Q: The target is a DUF1311 domain-containing protein from Ramlibacter.

Target sequence: MSENRRTAAIALAFAFLPASGRGDGPADDLPVCCNVVVDSYRNYTRQALDRCRRSVRLRPHERVETDDSAKMRNCIAAGTRESRARLTPALRALRTRGARDALKHYHDIFETTLAGVEPTLEEPVAAYEQRQSSLRHSLAHAWTRFELEER

Starting minibinder: SDEEILEQLEQFEEEYDELMEEYGEEYEEYLEANGIELYAEDLSPFTDDELIWMIQLALRYMAATSDEDKFLYYFAQFADALHALEKSMAAR

A model of the two together, with the target as the first chain:
């Protein structure tokens, strides 16, 4: 359809863009997929990990400590429940089986990563940090696989 | 705050009306041709802030694309998220 019609939509969409300086590039072209429901689901998984990690204390050459183990376990349980709830509509928004399977794989890795926020018994900080790095790498890799399937 | 959300909702509804005025025929043809049922997705797990974020993303993607099929696809996503936000605010 005509470029003039899109020009009107473009002008109105700019009225709704955030006023902050966050959008530095063209359309803030992060590797955000073309599906806003999946993007919101993924953003939730990142927020849940960040939220639950706040209970963990890391001091060099010591064992990992948690401020409140029950609070951390409740955070992990809530993050698991809430991410599953968001996964359902995100999967329905995807059009191919390959993309849906890849997002399910991402979610499986996410649940493992979220559960891994809880330290094991008497875990040294160095071992905990190495384990967290490995889990984050696996999760990032699973997202890259999803992006390839979504294309 | 609820008052801020209601103000944003009104602005989004005005945008929807303008888009329907300009693109409504093409949009409805696109939905029919692709077998898309509006409001079929249950977005109730998402918070109001997440729904607002989806609306803003969809509008941004509409503004950024020159591909008409993608534009109409994002328009449908905008409409679904807007409808979910309307339902959330009506339930209060």

A: Every structure and binding effect discussed here is computed rather than measured.

Q: The first trial changes binder Glu50 to Thr and Tyr61 to Asn. What happens?

A: The design ranks far lower. In the incumbent, the best design so far, Glu50 on helix 2 forms a salt bridge with target Arg86, while Tyr61 touches target Val36 and hydrogen-bonds to Asp39. The shorter replacements may not reach those partners, but the variant has no reliable placement to inspect.

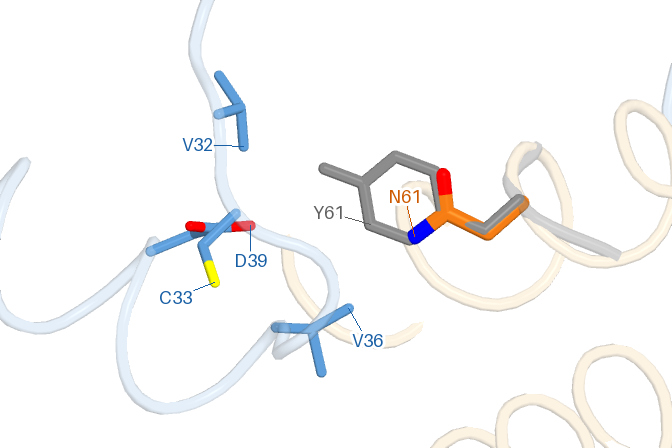
Tyr61 to Asn, overlaid on the earlier pose near target Val36 and Asp39, with the old side chain gray, the new orange and target residues blue. In every panel, a dashed line is a polar contact in that particular model; the text follows the consensus of the predictions, so the two can differ.

Q: What about Glu50 to Tyr, Gln56 to Met and Tyr73 to Gln?

A: The modelled interface deteriorates sharply, leaving the binder's position uncertain. Tyrosine lacks the charge that pairs with target Arg86. However, Gln56 grazed target Phe16 and Tyr73 rested against Arg95, so those replacements may also contribute.

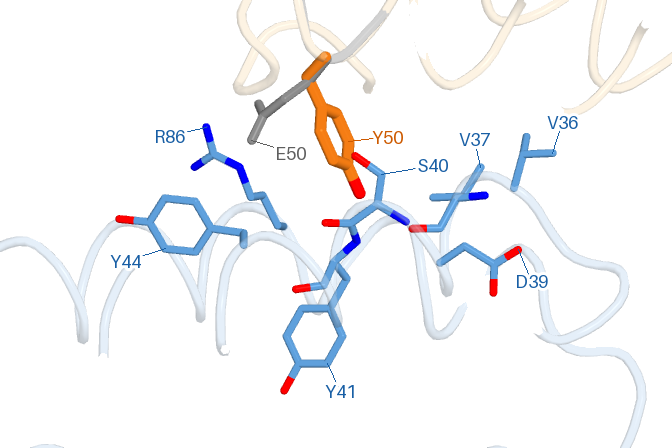
Glu50 to Tyr, overlaid on the earlier pose near target Tyr44 and Arg86.

Q: And Tyr23 to Ser with Gln77 to Trp?

A: The pair is expected to reduce affinity greatly, and no dependable pose emerges. Serine probably cannot reproduce the hydrogen bonds from Tyr23, on helix 1, to the backbone of target Arg5 and Arg6. On helix 3, tryptophan may crowd target Asn35 and Val36, which Gln77 touched.

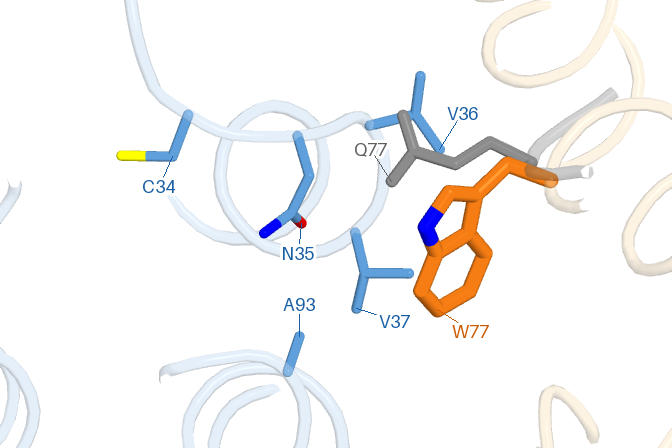
Gln77 to Trp beside target Asn35 and Val36.

Q: How do Glu18 to Asp and Phe71 to Ser fare?

A: This design ranks higher and becomes the incumbent. Glu18 brushed target Leu12 and Phe71 leaned on Arg6, whereas neither replacement keeps a steady contact. The contacts leave the gain unexplained.

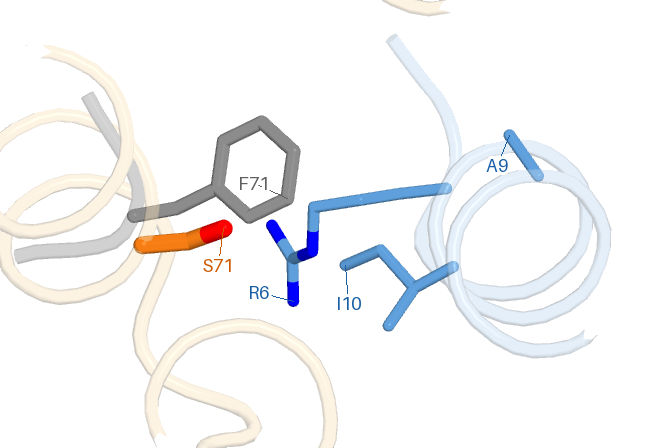
Phe71 to Ser near target Arg6 and Ile10.

Q: What does Ala64 to Ile do?

A: It ranks lower. Alanine skimmed target Ala27 and Leu30, and the bulkier isoleucine only skims Leu30 and Pro31. Binder Tyr74 and Gln77 gain hydrogen bonds, so the contacts offer no clear reason for the decline.

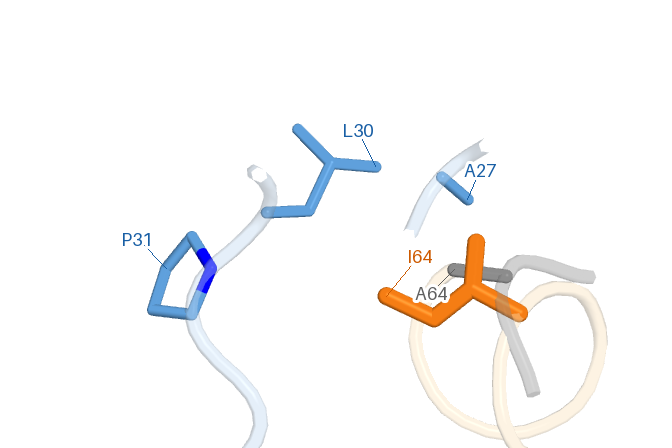
Ala64 to Ile near target Ala27, Leu30 and Pro31.

Q: What follows from Arg60 to Gln?

A: The modelled interface improves, and the replacement is kept. Arginine, on helix 2, only grazed target Leu17 and Pro18; glutamine has no lasting partner, and the pose shifts. Removing a long, charged chain from beside nonpolar residues may let the binder settle better.

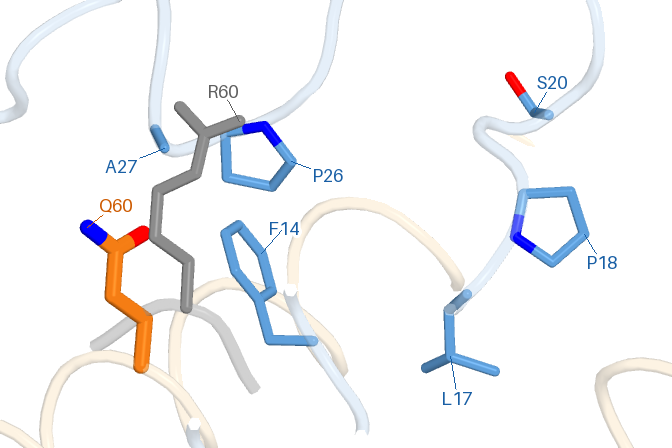
Arg60 to Gln near target Leu17 and Pro18.

Q: Next come Glu22 to Lys and Asp49 to Arg.

A: The ranking is essentially unchanged, so the incumbent stays. Neither original residue held a steady contact, and despite a shifted pose, only Lys22 brushes the target, at Leu12. Both positions seem peripheral enough to tolerate reversed charges.

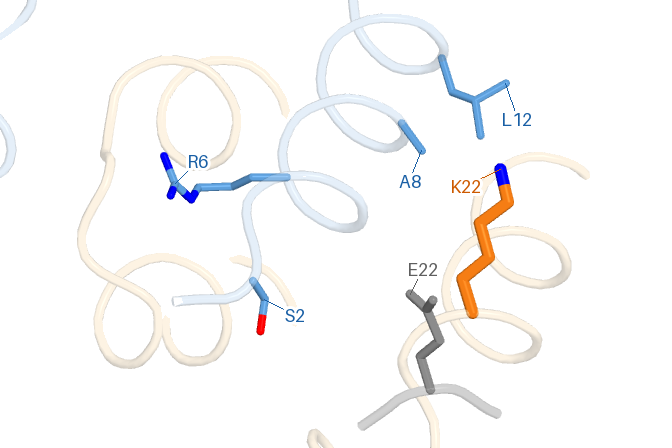
Glu22 to Lys near target Leu12.

Q: What about Glu50 to Arg, Leu59 to Met and Tyr61 to Asn?

A: These are expected to reduce affinity severely, and the complex cannot be modelled with confidence. Arg50 would put a positive charge where glutamate paired with target Arg86. Tyr61's ring, which met target Pro31 and Val36 and hydrogen-bonded to Asp39, also goes. Leu59 had no stable contact to lose.

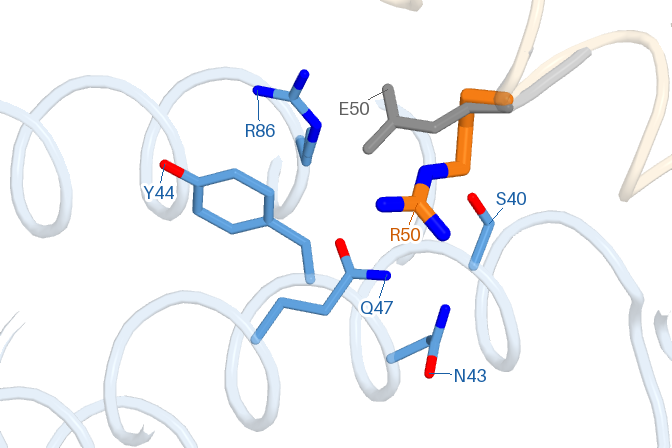
Glu50 to Arg, overlaid on the earlier pose near target Tyr44 and Arg86.

Q: And Trp53 to Tyr, Ser66 to Tyr and Gln77 to Asn?

A: The design ranks lower. In a shifted pose, Tyr53 keeps tryptophan's contacts with target Ser40 and Asn43 but loses Asp39. Asn77 still touches target Val36 but loses Asn35 and the hydrogen bond to Val36's backbone. Tyr66 gains a contact with target Arg6, apparently too little to compensate.

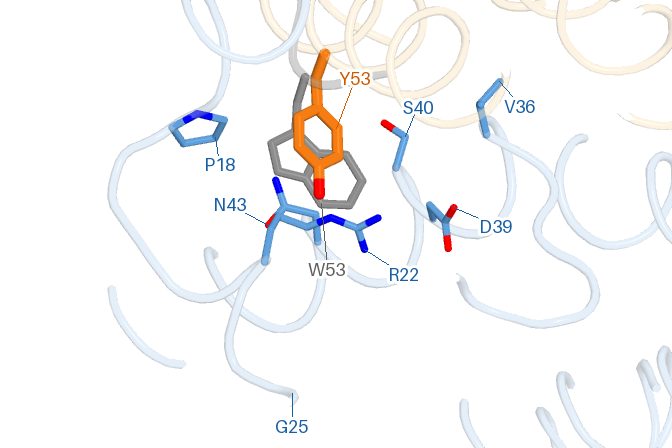
Trp53 to Tyr beside target Asp39, Ser40 and Asn43.

Q: How does Leu43 to Ile fare?

A: The modelled interface deteriorates greatly. This loop leucine lay against target Val37, and isoleucine loses that contact. Binder Pro45 and Leu57 also lose packing against target Arg86 and Asp39, respectively, though Glu41 gains a salt bridge with Arg92. Branching nearer the backbone may disturb the loop's fit.

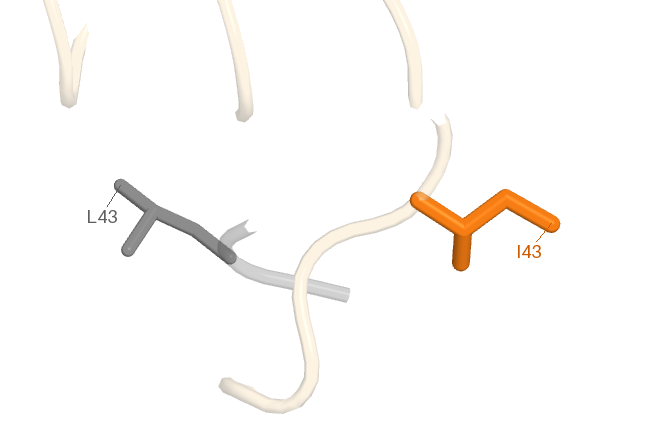
Leu43 to Ile, with the old binder overlaid on the new pose.

Q: What happens with Trp53 to Leu and Gln77 to Met?

A: The variant ranks far lower and finds no trustworthy pose. Leucine offers less surface than the tryptophan that spanned target Asp39, Ser40 and Asn43. Methionine lacks the amide of Gln77, which hydrogen-bonded to target Val36's backbone. Either loss could be responsible.

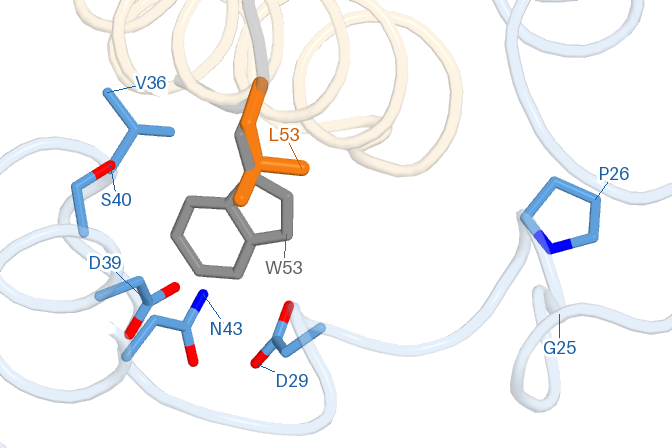
Trp53 to Leu near target Asp39, Ser40 and Asn43.

Q: What does Asp18 to Glu do?

A: Predicted affinity stays about level, and the incumbent remains. Neither residue holds a steady target contact. This reversal suggests that the earlier gain came mainly from Phe71 to Ser.

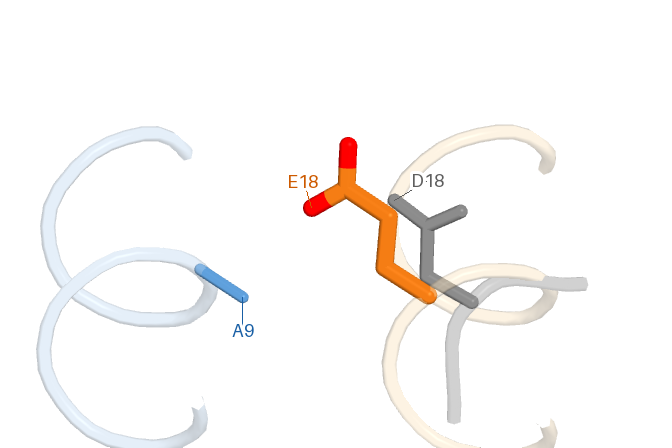
Asp18 to Glu near target Ala9.

Q: And Asp18 to Glu with Tyr61 to Arg and Gln77 to Asn?

A: The combination is expected to enhance affinity and becomes the incumbent. Arg61 trades tyrosine's packing against target Pro31 and Val36 for a hydrogen bond to Cys34's backbone, and makes a salt bridge with Asp39 where tyrosine hydrogen-bonded. Asn77 now preserves glutamine's contacts, while Glu18 grazes target Leu12. The pose shifts, bringing binder Tyr73 against target Cys34 and Asn35's backbone, and Glu41 against Arg92. The new charge pair is a plausible cause, though no trial isolates it.

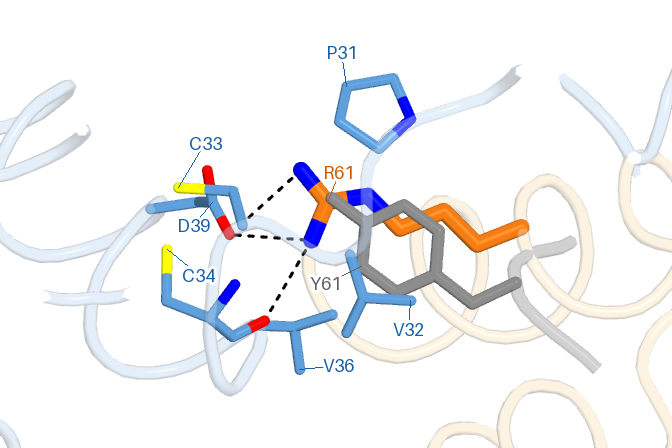
Tyr61 to Arg beside target Cys34 and Asp39.

Q: What about Tyr23 to Phe and Leu57 to Met?

A: The modelled interface deteriorates. Phe23 touches target Arg5 and Arg6 but, lacking a hydroxyl, loses the hydrogen bonds to their backbone. Met57 keeps leucine's contact with target Val36 and loses Asp39. Other contacts rearrange too, so the cause remains uncertain.

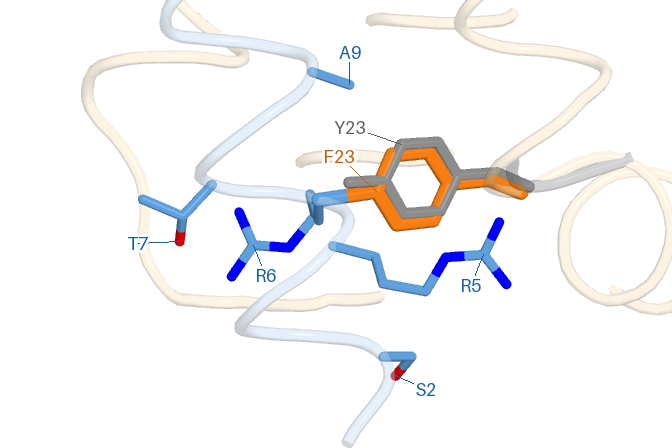
Tyr23 to Phe beside target Arg5, Arg6 and Ala9.

Q: How do Glu26 to Asp, Pro45 to Lys and Glu50 to Asn fare?

A: They rank far lower, with no convincing placement. Glu26 had no steady partner, but loop residue Pro45 nestled against target Ala85 and Arg86, hydrogen-bonding to the latter through its backbone. Lysine brings flexibility and positive charge there just as Asn50 removes the neighboring acid, plausibly undoing the hold on Arg86.

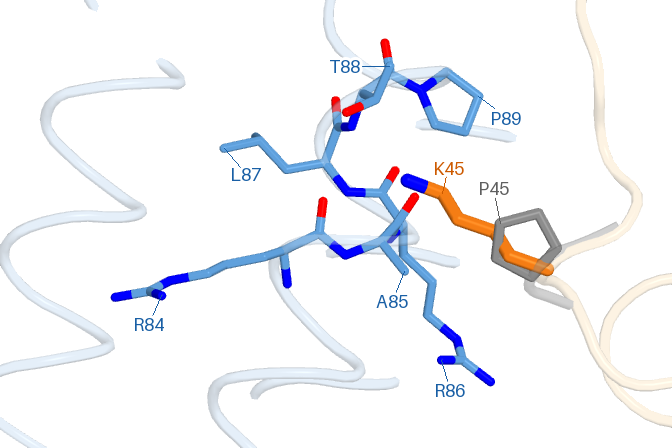
Pro45 to Lys, overlaid on the earlier pose near target Ala85 and Arg86.

Q: And Phe46 to Gln with Asp67 to Gln?

A: A large drop in affinity is expected, and the pose is unresolved. Phe46 sat among target Val37, Ser40, Arg86 and Pro89, where a polar amide probably substitutes poorly for a ring. Asp67 hydrogen-bonded to target Asp28 through its backbone, which glutamine could in principle still do.

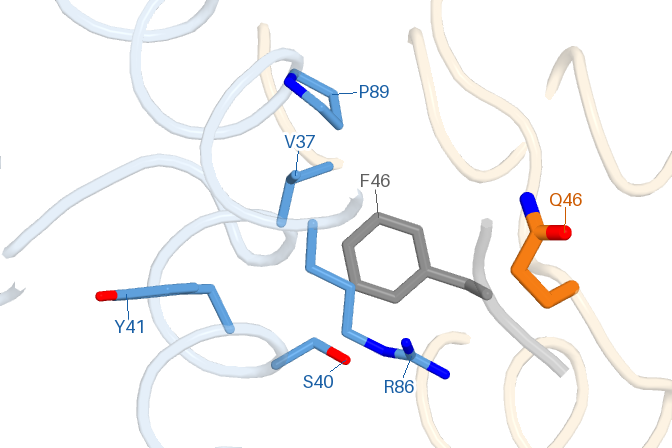
Phe46 to Gln, overlaid on the earlier pose near target Val37 and Pro89.

Q: What comes of Glu26 to Arg, Phe46 to Tyr and Glu68 to Lys?

A: The design ranks lower. Positions 26 and 68 lack steady contacts before and after. Tyr46 adds hydrogen bonds to the backbone of target Val37 and Arg86 but loses Pro89 as the pose shifts. Accommodating the hydroxyl may cost more than it returns, although the charge reversals could also matter.

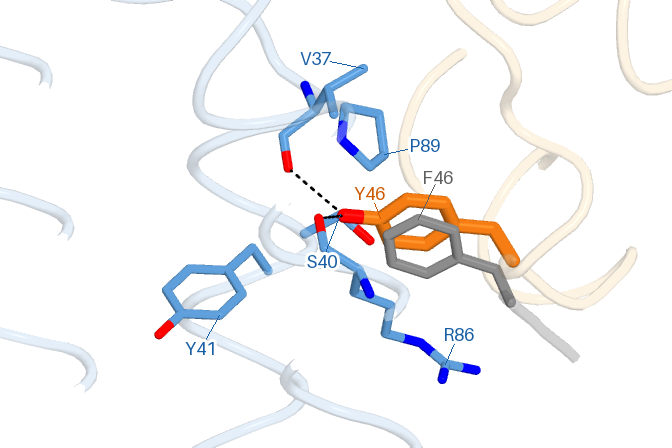
Phe46 to Tyr among target Val37, Arg86 and Pro89.

Q: What about Tyr23 to His, Phe46 to Leu and Glu50 to Tyr?

A: The modelled interface deteriorates drastically, and no reliable arrangement is found. Histidine may fall short of the backbone of target Arg5 and Arg6, leucine offers less surface toward Val37 and Pro89, and tyrosine cannot form the salt bridge with Arg86. Their separate costs are unknown.

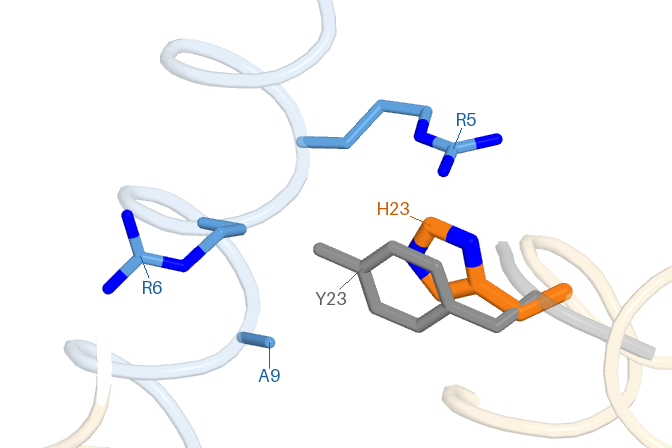
Tyr23 to His, overlaid on the earlier pose near target Arg5 and Arg6.

Q: Which design is best overall?

A: The one carrying Arg60 to Gln, Tyr61 to Arg, Phe71 to Ser and Gln77 to Asn, with Glu18 restored. It ranks far higher than the start, and its interface is confidently predicted.

Final sequence: SDEEILEQLEQFEEEYDELMEEYGEEYEEYLEANGIELYAEDLSPFTDDELIWMIQLALQRMAATSDEDKSLYYFANFADALHALEKSMAAR

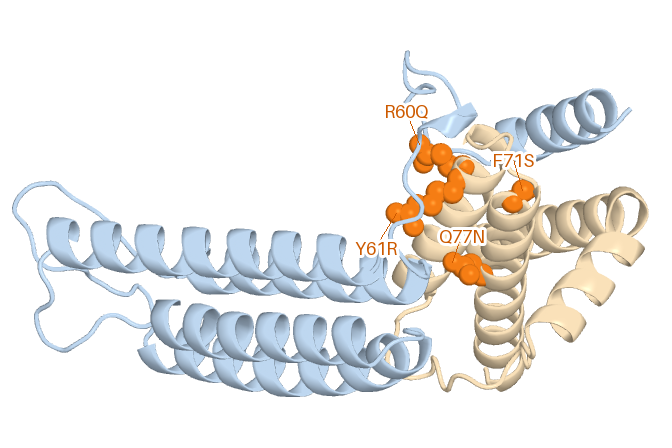
The final complex, with the target pale blue, the binder pale orange and side chains that differ from the start as orange spheres.

Q: What does this target want from a binder?

A: The predictions favor nonpolar packing around target Val36 and Val37, supplied by binder Leu43, Phe46, Met54 and Leu57, with Trp53's broad ring alongside. They favor complementary charges nearby: Glu50, beside Pro45, for target Arg86, and Arg61 for target Asp39. Hydrogen bonds to the target's backbone come from Tyr23's hydroxyl and an amide at binder position 77. At the margins, a small Ser71 and a neutral Gln60 are preferred.

The predictions argue against isoleucine at binder position 43 or 64, each tested alone. On evidence from combined replacements, they also disfavor removing the acid at 50, shrinking the rings at 23, 46 or 53, and placing large hydrophobic residues at 77.